# Fitting a minibinder to the loops of a PTS EIIA domain

A site made mostly of loops poses a mixed chemical problem. Nonpolar side chains lie beside charges and exposed backbone, so a binder must cover the former while replacing any hydrogen bonds that the latter lose with water. Here that site belongs to a PTS EIIA type-1 domain-containing protein from Lactiplantibacillus, and the binder has 66 residues and three helices.

Target sequence: MGLFRRHHQFKLKAPVMGMPVDLASVATNEQVRLAIKPTNAEVHSPIHGEVVALNTRAIKLQDLEGHTYWVRLTQALAHATTTLFDWQVRVGDSVSPMTLLGTFDITAVRQAQQAVLVTQTTLTAQAPQREVMTGMVMQS

Starting binder: SNLILDMDNPETREKLRQIVQRLLARKTPEQRERFKAVFAKAFDRAKKAGDEQGIAMYAIILEQID

Backbone model:
């Protein structure tokens, strides 16, 4: 009983309040771990760790185990371009799920029907399906 | 492989101590103060929520600052 609950303590926390999106319905060219259509404009850390990079479109975080994640939008805000996120943290800052990372323009995001994504960049992929197809290698 | 944190497991607690010690060794005093503030807030939240695993985890993390 408690073992299963305890094994989920370091699972990614939702970085925004909102409605989870079925990951199968999100573009799958990336290692998407969470997808949420936000209901407010605050972004909190999905992990315990630190900020390792950021720009106006995304923030990169490293957890205590060394795995890295991006928090970003699904896509297609190319025309809403200069400042999607107003980050209130800096590279090198420690973070926890209680840490407010920043805010974003929720009106623009909701009008564009975007989701906030947590994608993983260090997940060990065991022959991703897309890579196999692109390389024309049939290994099922 | 992902670390599955079970604070009832002594090996997991010791691994967490070592990870945090390595992380803190690379931080300046200012960065250590910010680290302390972040995890102290998380600890207070865990205590208010009755989150026993969080309480144990954050206590271990904060103990490494000294």
């Amino acid at each position: 009983m408690g073992l299963f609950r305890r094994h989920h303590q370091f699972k990614l926390k939702a970085p925004v309040m909102g409605m989870p999106v079925d990951l199968a319905s999100v573009a799958t060219n990336e290692q998407v771990r969470l997808a949420i259509k936000p209901t407010n404009a605050e972004v909190h850390s999905p992990i315990h760790g630190e900020v390792v990079a950021l720009n106006t479109r995304a923030i990169k975080l490293q957890d205590l185990e060394g795995h890295t994640y991006w928090v970003r939008l699904t896509q297609a805000l190319a025309h809403a371009t200069t400042t999607l996120f107003d980050w209130q943290v800096r590279v090198g800052d420690s973070v926890s799920p209680m840490t407010l990372l920043g805010t974003f323009d929720i009106t623009a995001v909701r009008q564009a029907q975007q989701a906030v994504l947590v994608t993983q960049t260090t997940l060990t992929a065991q022959a991703p399906q897309r890579e196999v197809m692109t390389g024309m290698v049939m290994q099922s | 492989s992902n670390l599955i944190l079970d604070m009832d497991n002594p090996e997991t607690r010791e691994k967490l101590r070592q990870i945090v010690q390595r992380l803190l060794a690379r931080k300046t005093p200012e960065q250590r103060e910010r680290f302390k503030a972040v995890f102290a807030k998380a600890f207070d939240r865990a205590k208010k929520a009755g989150d026993e695993q969080g309480i144990a985890m954050y206590a271990i993390i904060l103990e490494q600052i000294d």

All structures and binding effects described here are computed, not measured. Each variant is made from the baseline, the best design so far, and compared with it. Mutations are always in the binder, and target residues are marked as such.

## Helix 2 and the target's S94–M98 loop

A42E replaces a helix 2 alanine that only grazes target S96 and M98. The mutation is predicted to improve binding greatly and enters the baseline. In a shifted pose, E42 rests against both residues and hydrogen-bonds to target S96 and the backbone of M98, while binder R34 gains a hydrogen bond to the backbone of target S94. The carboxylate probably satisfies donors that a methyl group cannot.

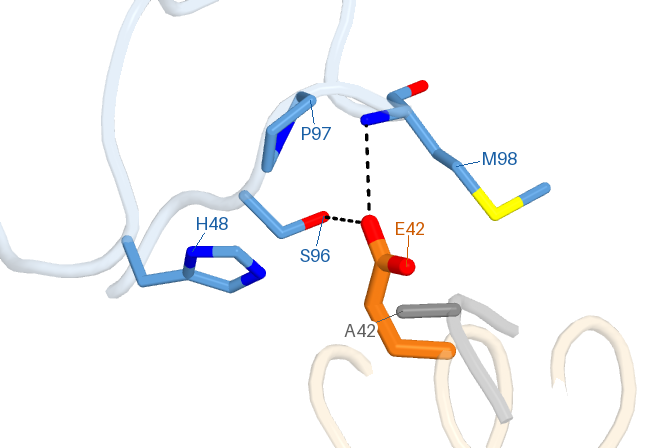
A42E beside target S96 and M98, with the old side chain gray, the new one orange and target residues blue. Dashes in these pictures mark polar contacts in a single prediction; only those that persist from model to model count as bonds in the text.

F39W enlarges the helix 2 ring that lies against target H48. This variant is far inferior by the score, so F39 stays. No reliable pose emerges, though one possibility is that the indole is too bulky for the space.

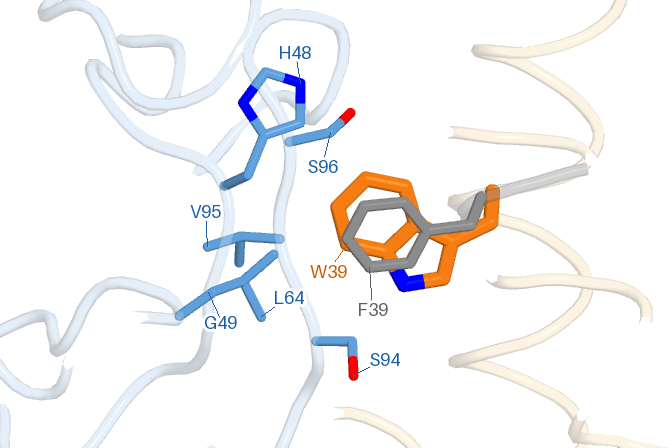
F39W near target H48, L64 and S94.

K41F puts an aromatic ring in place of a helix 2 lysine that leans on target M98. It is predicted to impair binding severely and is dropped. F41 still meets the methionine, but the pose moves and binder R34 loses its hydrogen bond to the backbone of target S94. A flexible chain may fit here more easily than a rigid ring.

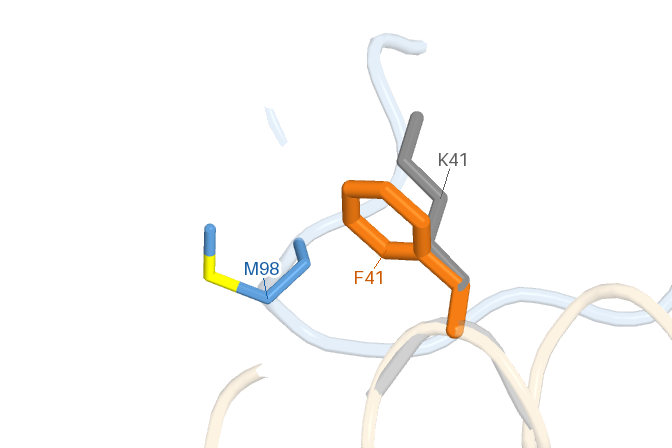
K41F beside target M98, with the old binder laid onto the new pose.

## The N-terminal loop and the helical faces

In the binder's N-terminal loop, L5D swaps a leucine touching target F10 for an acid. The variant is superior by the score and becomes the baseline. D5 has no lasting target contact at this stage, but the pose shifts and binder L3 settles against target F10. The benefit may come from that rearrangement.

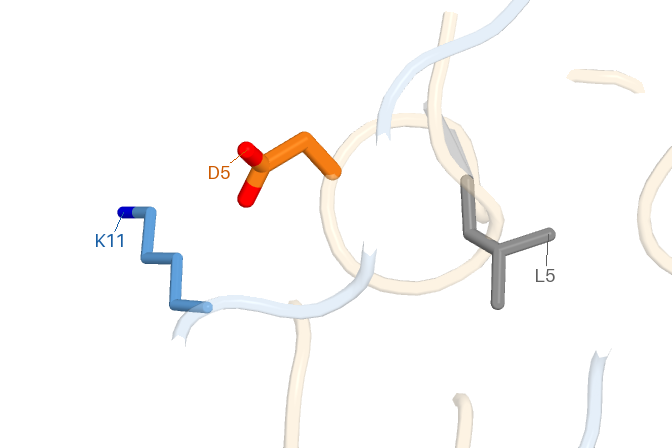
L5D near target K11, with the old binder laid onto the new pose.

The next variant pairs R45A in helix 2 with M57F in helix 3, where the old residues touch target M98 and F10, respectively. Together they are predicted to improve binding, and both are kept. A45 still meets target M98, while F57 lies against target H48 and L64. Binder S1 gains a hydrogen bond to target E65, and binder L3 leaves target F10. The ring plausibly covers its patch well, but neither mutation can be credited alone.

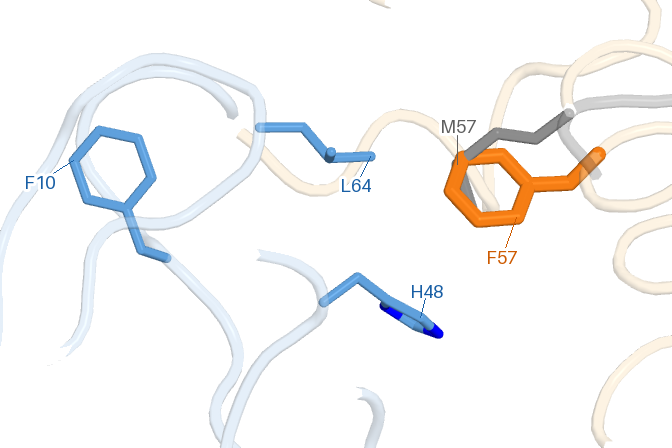
M57F among target F10, H48 and L64.

E42Y exchanges the glutamate that hydrogen-bonds to target S96 and the M98 backbone for tyrosine. By the score the result is far inferior, and E42 remains. The variant has no dependable pose. A large phenol presumably cannot reproduce the carboxylate's hydrogen-bond geometry.

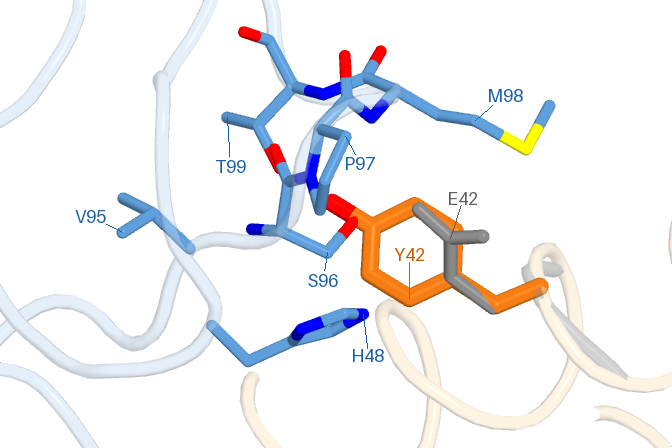
E42Y near target S96 and M98, with the variant laid onto the earlier design's pose.

On helix 1, L16F enlarges a leucine that just brushes target L64. The change is predicted to impair binding and is set aside. F16 does press against that residue, but in the shifted pose binder I19 loses its own contact with target L64, and binder K15 loses a salt bridge to target E65. The new contact seems to cost more than it returns.

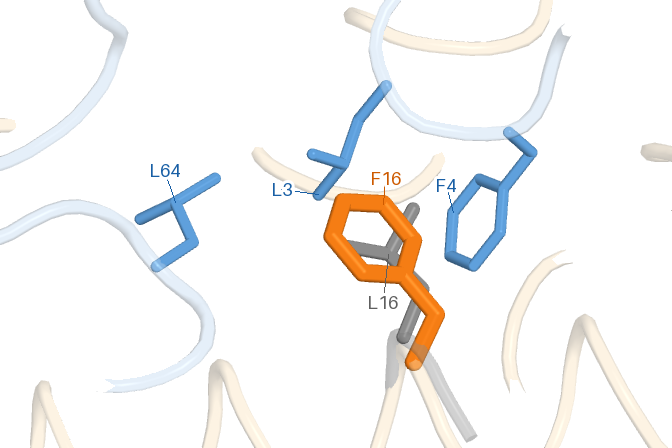
L16F near target L3, F4 and L64, with the old binder laid onto the new pose.

E42L places a nonpolar side chain where glutamate bonds to target S96 and M98. A large impairment of binding is predicted, leaving the baseline unchanged. No convincing pose is found. Leucine is close to glutamate in size, so, taken with alanine and tyrosine, it suggests that the carboxylate matters more than filling space.

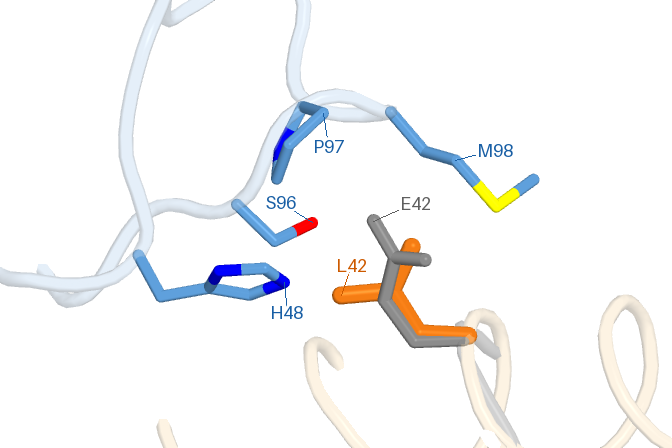
E42L near target S96 and M98, with the variant laid onto the earlier design's pose.

## Helix 1 and its flanking loops

R22W alters a helix 1 arginine with no persistent target partner. The score is essentially unchanged, and R22 is retained. The pose moves, W22 reaches target P128, and binder N2 touches target K11. These peripheral contacts apparently bring no net benefit.

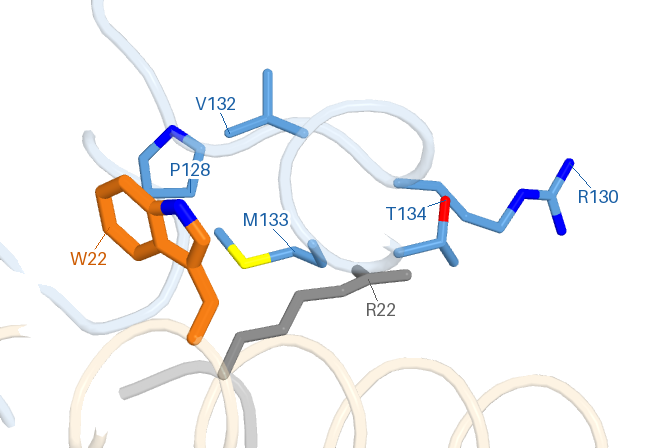
R22W near target P128, R130 and V132.

K15R and I19M together change a lysine salt-bridged to target E65 and an isoleucine resting on target L64. Predicted binding stays about level, so neither is carried forward. R15 preserves the bridge, and M19 spreads over target F10, L64 and E65. Binder N2 and L3 gain hydrogen bonds to the target backbone, but binder S1 and L3 release target E65, and binder F57 leaves target L64. Gains and losses may cancel.

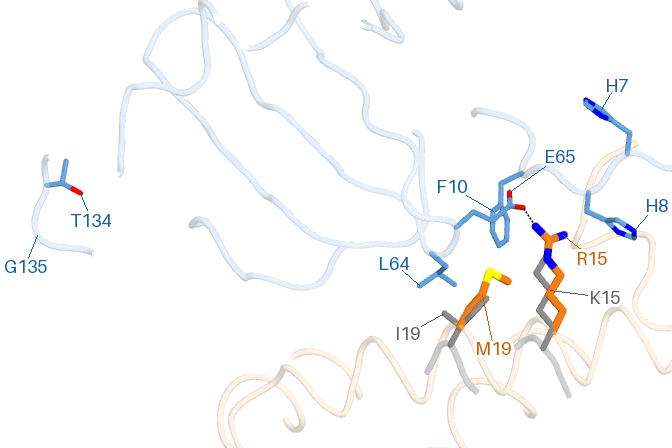
K15R and I19M near target F10, L64 and E65.

R26H replaces another helix 1 arginine, one that holds no steady target contact in this baseline. The variant roughly ties by the score and is not adopted. H26 finds no partner either, which fits the lack of effect.

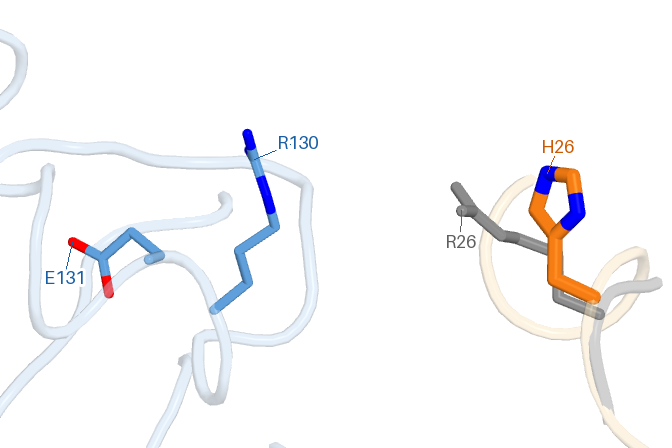
R26H near target R130 and E131.

D6H and K27H change two loop residues: D6 has no regular target contact, while K27 forms a salt bridge with E50 on a target strand. The pair proves superior by the score and joins the baseline. H6 remains unengaged, and H27 hydrogen-bonds to target E50. Binder Q31 gains a hydrogen bond to the backbone of target G92, and binder V38 regains contact with target S94. Better seating of helix 2 is a possible reason, though the mutations are not tested separately.

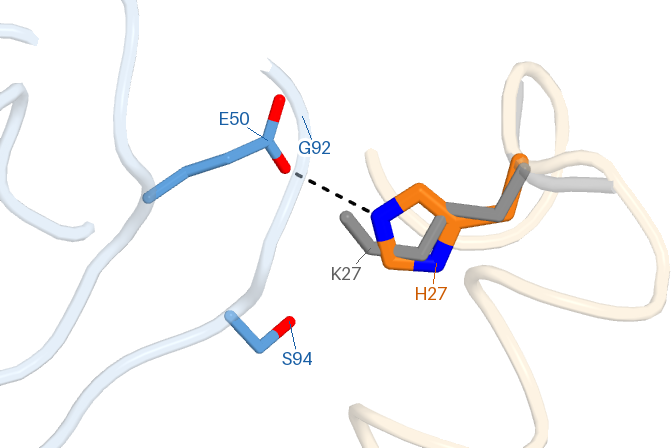
K27H beside target E50, G92 and S94.

N2D adds a negative charge at a loop position that lightly touches target K11 and E65. It makes little difference to predicted binding, and N2 stays. D2 sits near the like charge of target E65, a repulsion that a mobile, solvated terminus may soften.

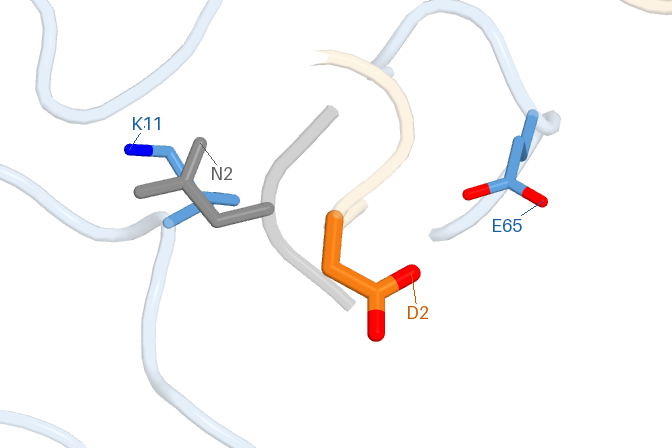
N2D near target K11 and E65.

R26M removes an arginine that, in the current baseline, forms a salt bridge with target E50. This is predicted to impair binding sharply, so R26 is kept. No trustworthy pose results. Loss of the bridge is a reasonable explanation, since the neutral R26H was made when R26 had no such partner. A position's tolerance can depend on its background.

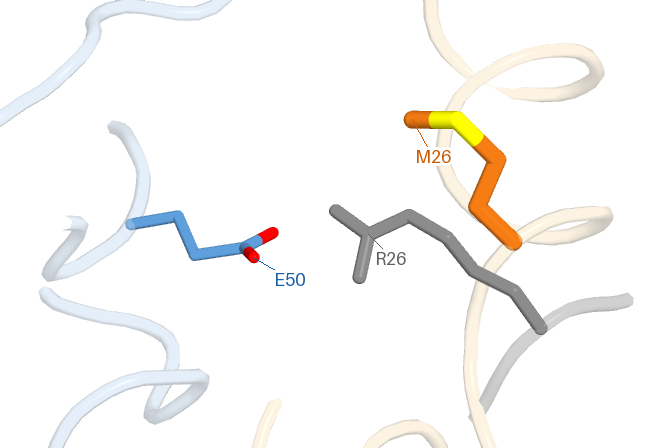
R26M beside target E50.

L16I changes the branching of the leucine that skims target L64. The score hardly moves, and the baseline stands. I16 only grazes target F10. Binder S1 and L3 pick up contacts around target H8, while binder D5 loses a salt bridge it has by now formed with target K11. Unlike phenylalanine, isoleucine adds no bulk, which may be why it is tolerated.

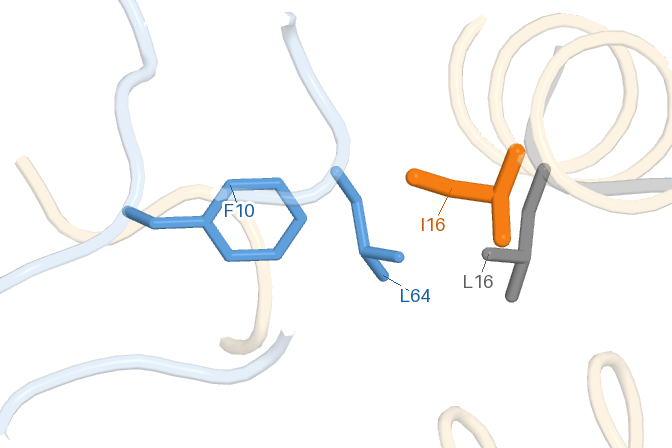
L16I near target F10 and L64.

## The helix 2 rings and the N-terminus

F35V and F39Y shrink the residue lying on target S94 and add a hydroxyl to the ring against target H48. The combination is far inferior by the score and is discarded. Both new residues keep those partners, yet binder Q31 and R34 lose their hydrogen bonds to the target backbone, and R34 no longer packs against target D93. Either mutation, or both, may unsettle this end of helix 2.

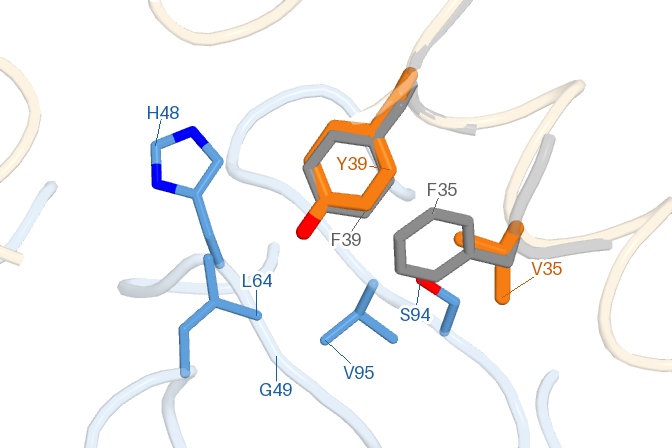
F35V and F39Y near target H48, L64 and S94.

L3Y and F35L alter a loop leucine touching target E65 and the phenylalanine on target S94. They are predicted to impair binding greatly, and neither is kept. Without a credible pose, contacts cannot explain the result. Both variants lacking F35 fare badly, which hints that its ring matters, but each carries a second mutation.

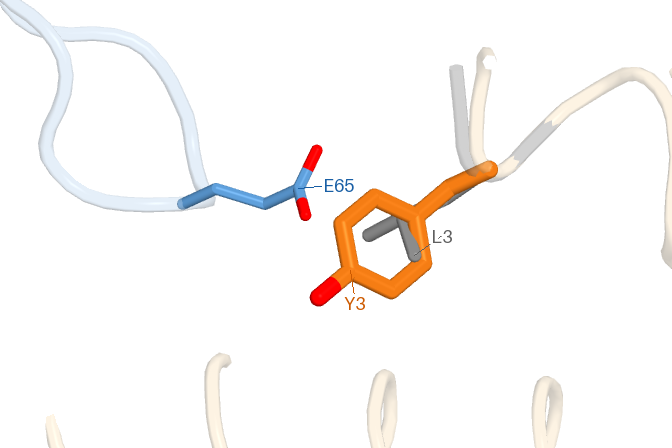
L3Y near target E65, with the variant laid onto the earlier design's pose.

## The whole interface

The best design carries L5D, D6H, K27H, A42E, R45A and M57F, and is far superior to the start by the score.

Final binder: SNLIDHMDNPETREKLRQIVQRLLARHTPEQRERFKAVFAKEFDAAKKAGDEQGIAFYAIILEQID

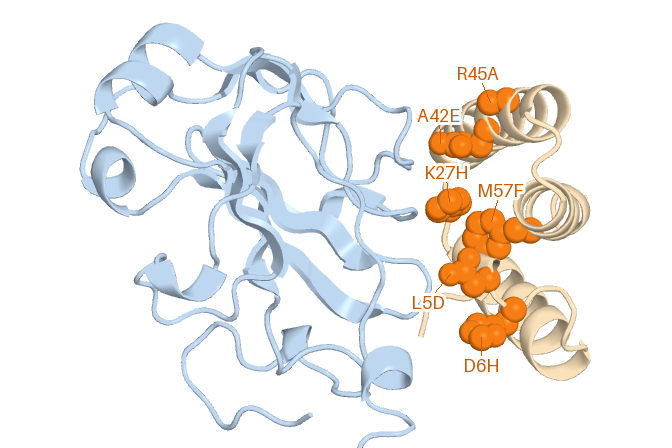
The final complex, with the target pale blue, the binder pale orange and side chains that differ from the start as orange spheres.

The predictions favor a binder that lays helix 2 along target G92 to M98 and hydrogen-bonds to the exposed backbone. The clearest preference is glutamate at binder position 42, with Q31 and R34 supplying further polar contacts and F35, V38, K41 and A45 providing packing. Binder F39, F57 and Y58 gather aromatic rings around target H48, while binder I19 and F57 cover target L64.

The target's acids are best met by positive or hydrogen-bonding side chains: binder R26 and H27 at target E50, binder R34 at target D93, and a basic residue at binder position 15 for target E65.

The predictions disfavor alanine, leucine or tyrosine at binder position 42, tryptophan at 39, phenylalanine at 16 or 41, methionine at 26 and, less certainly, smaller side chains at 35. Extra contacts at the rim bring little predicted gain, so preserving the hydrogen bonds along helix 2 comes first.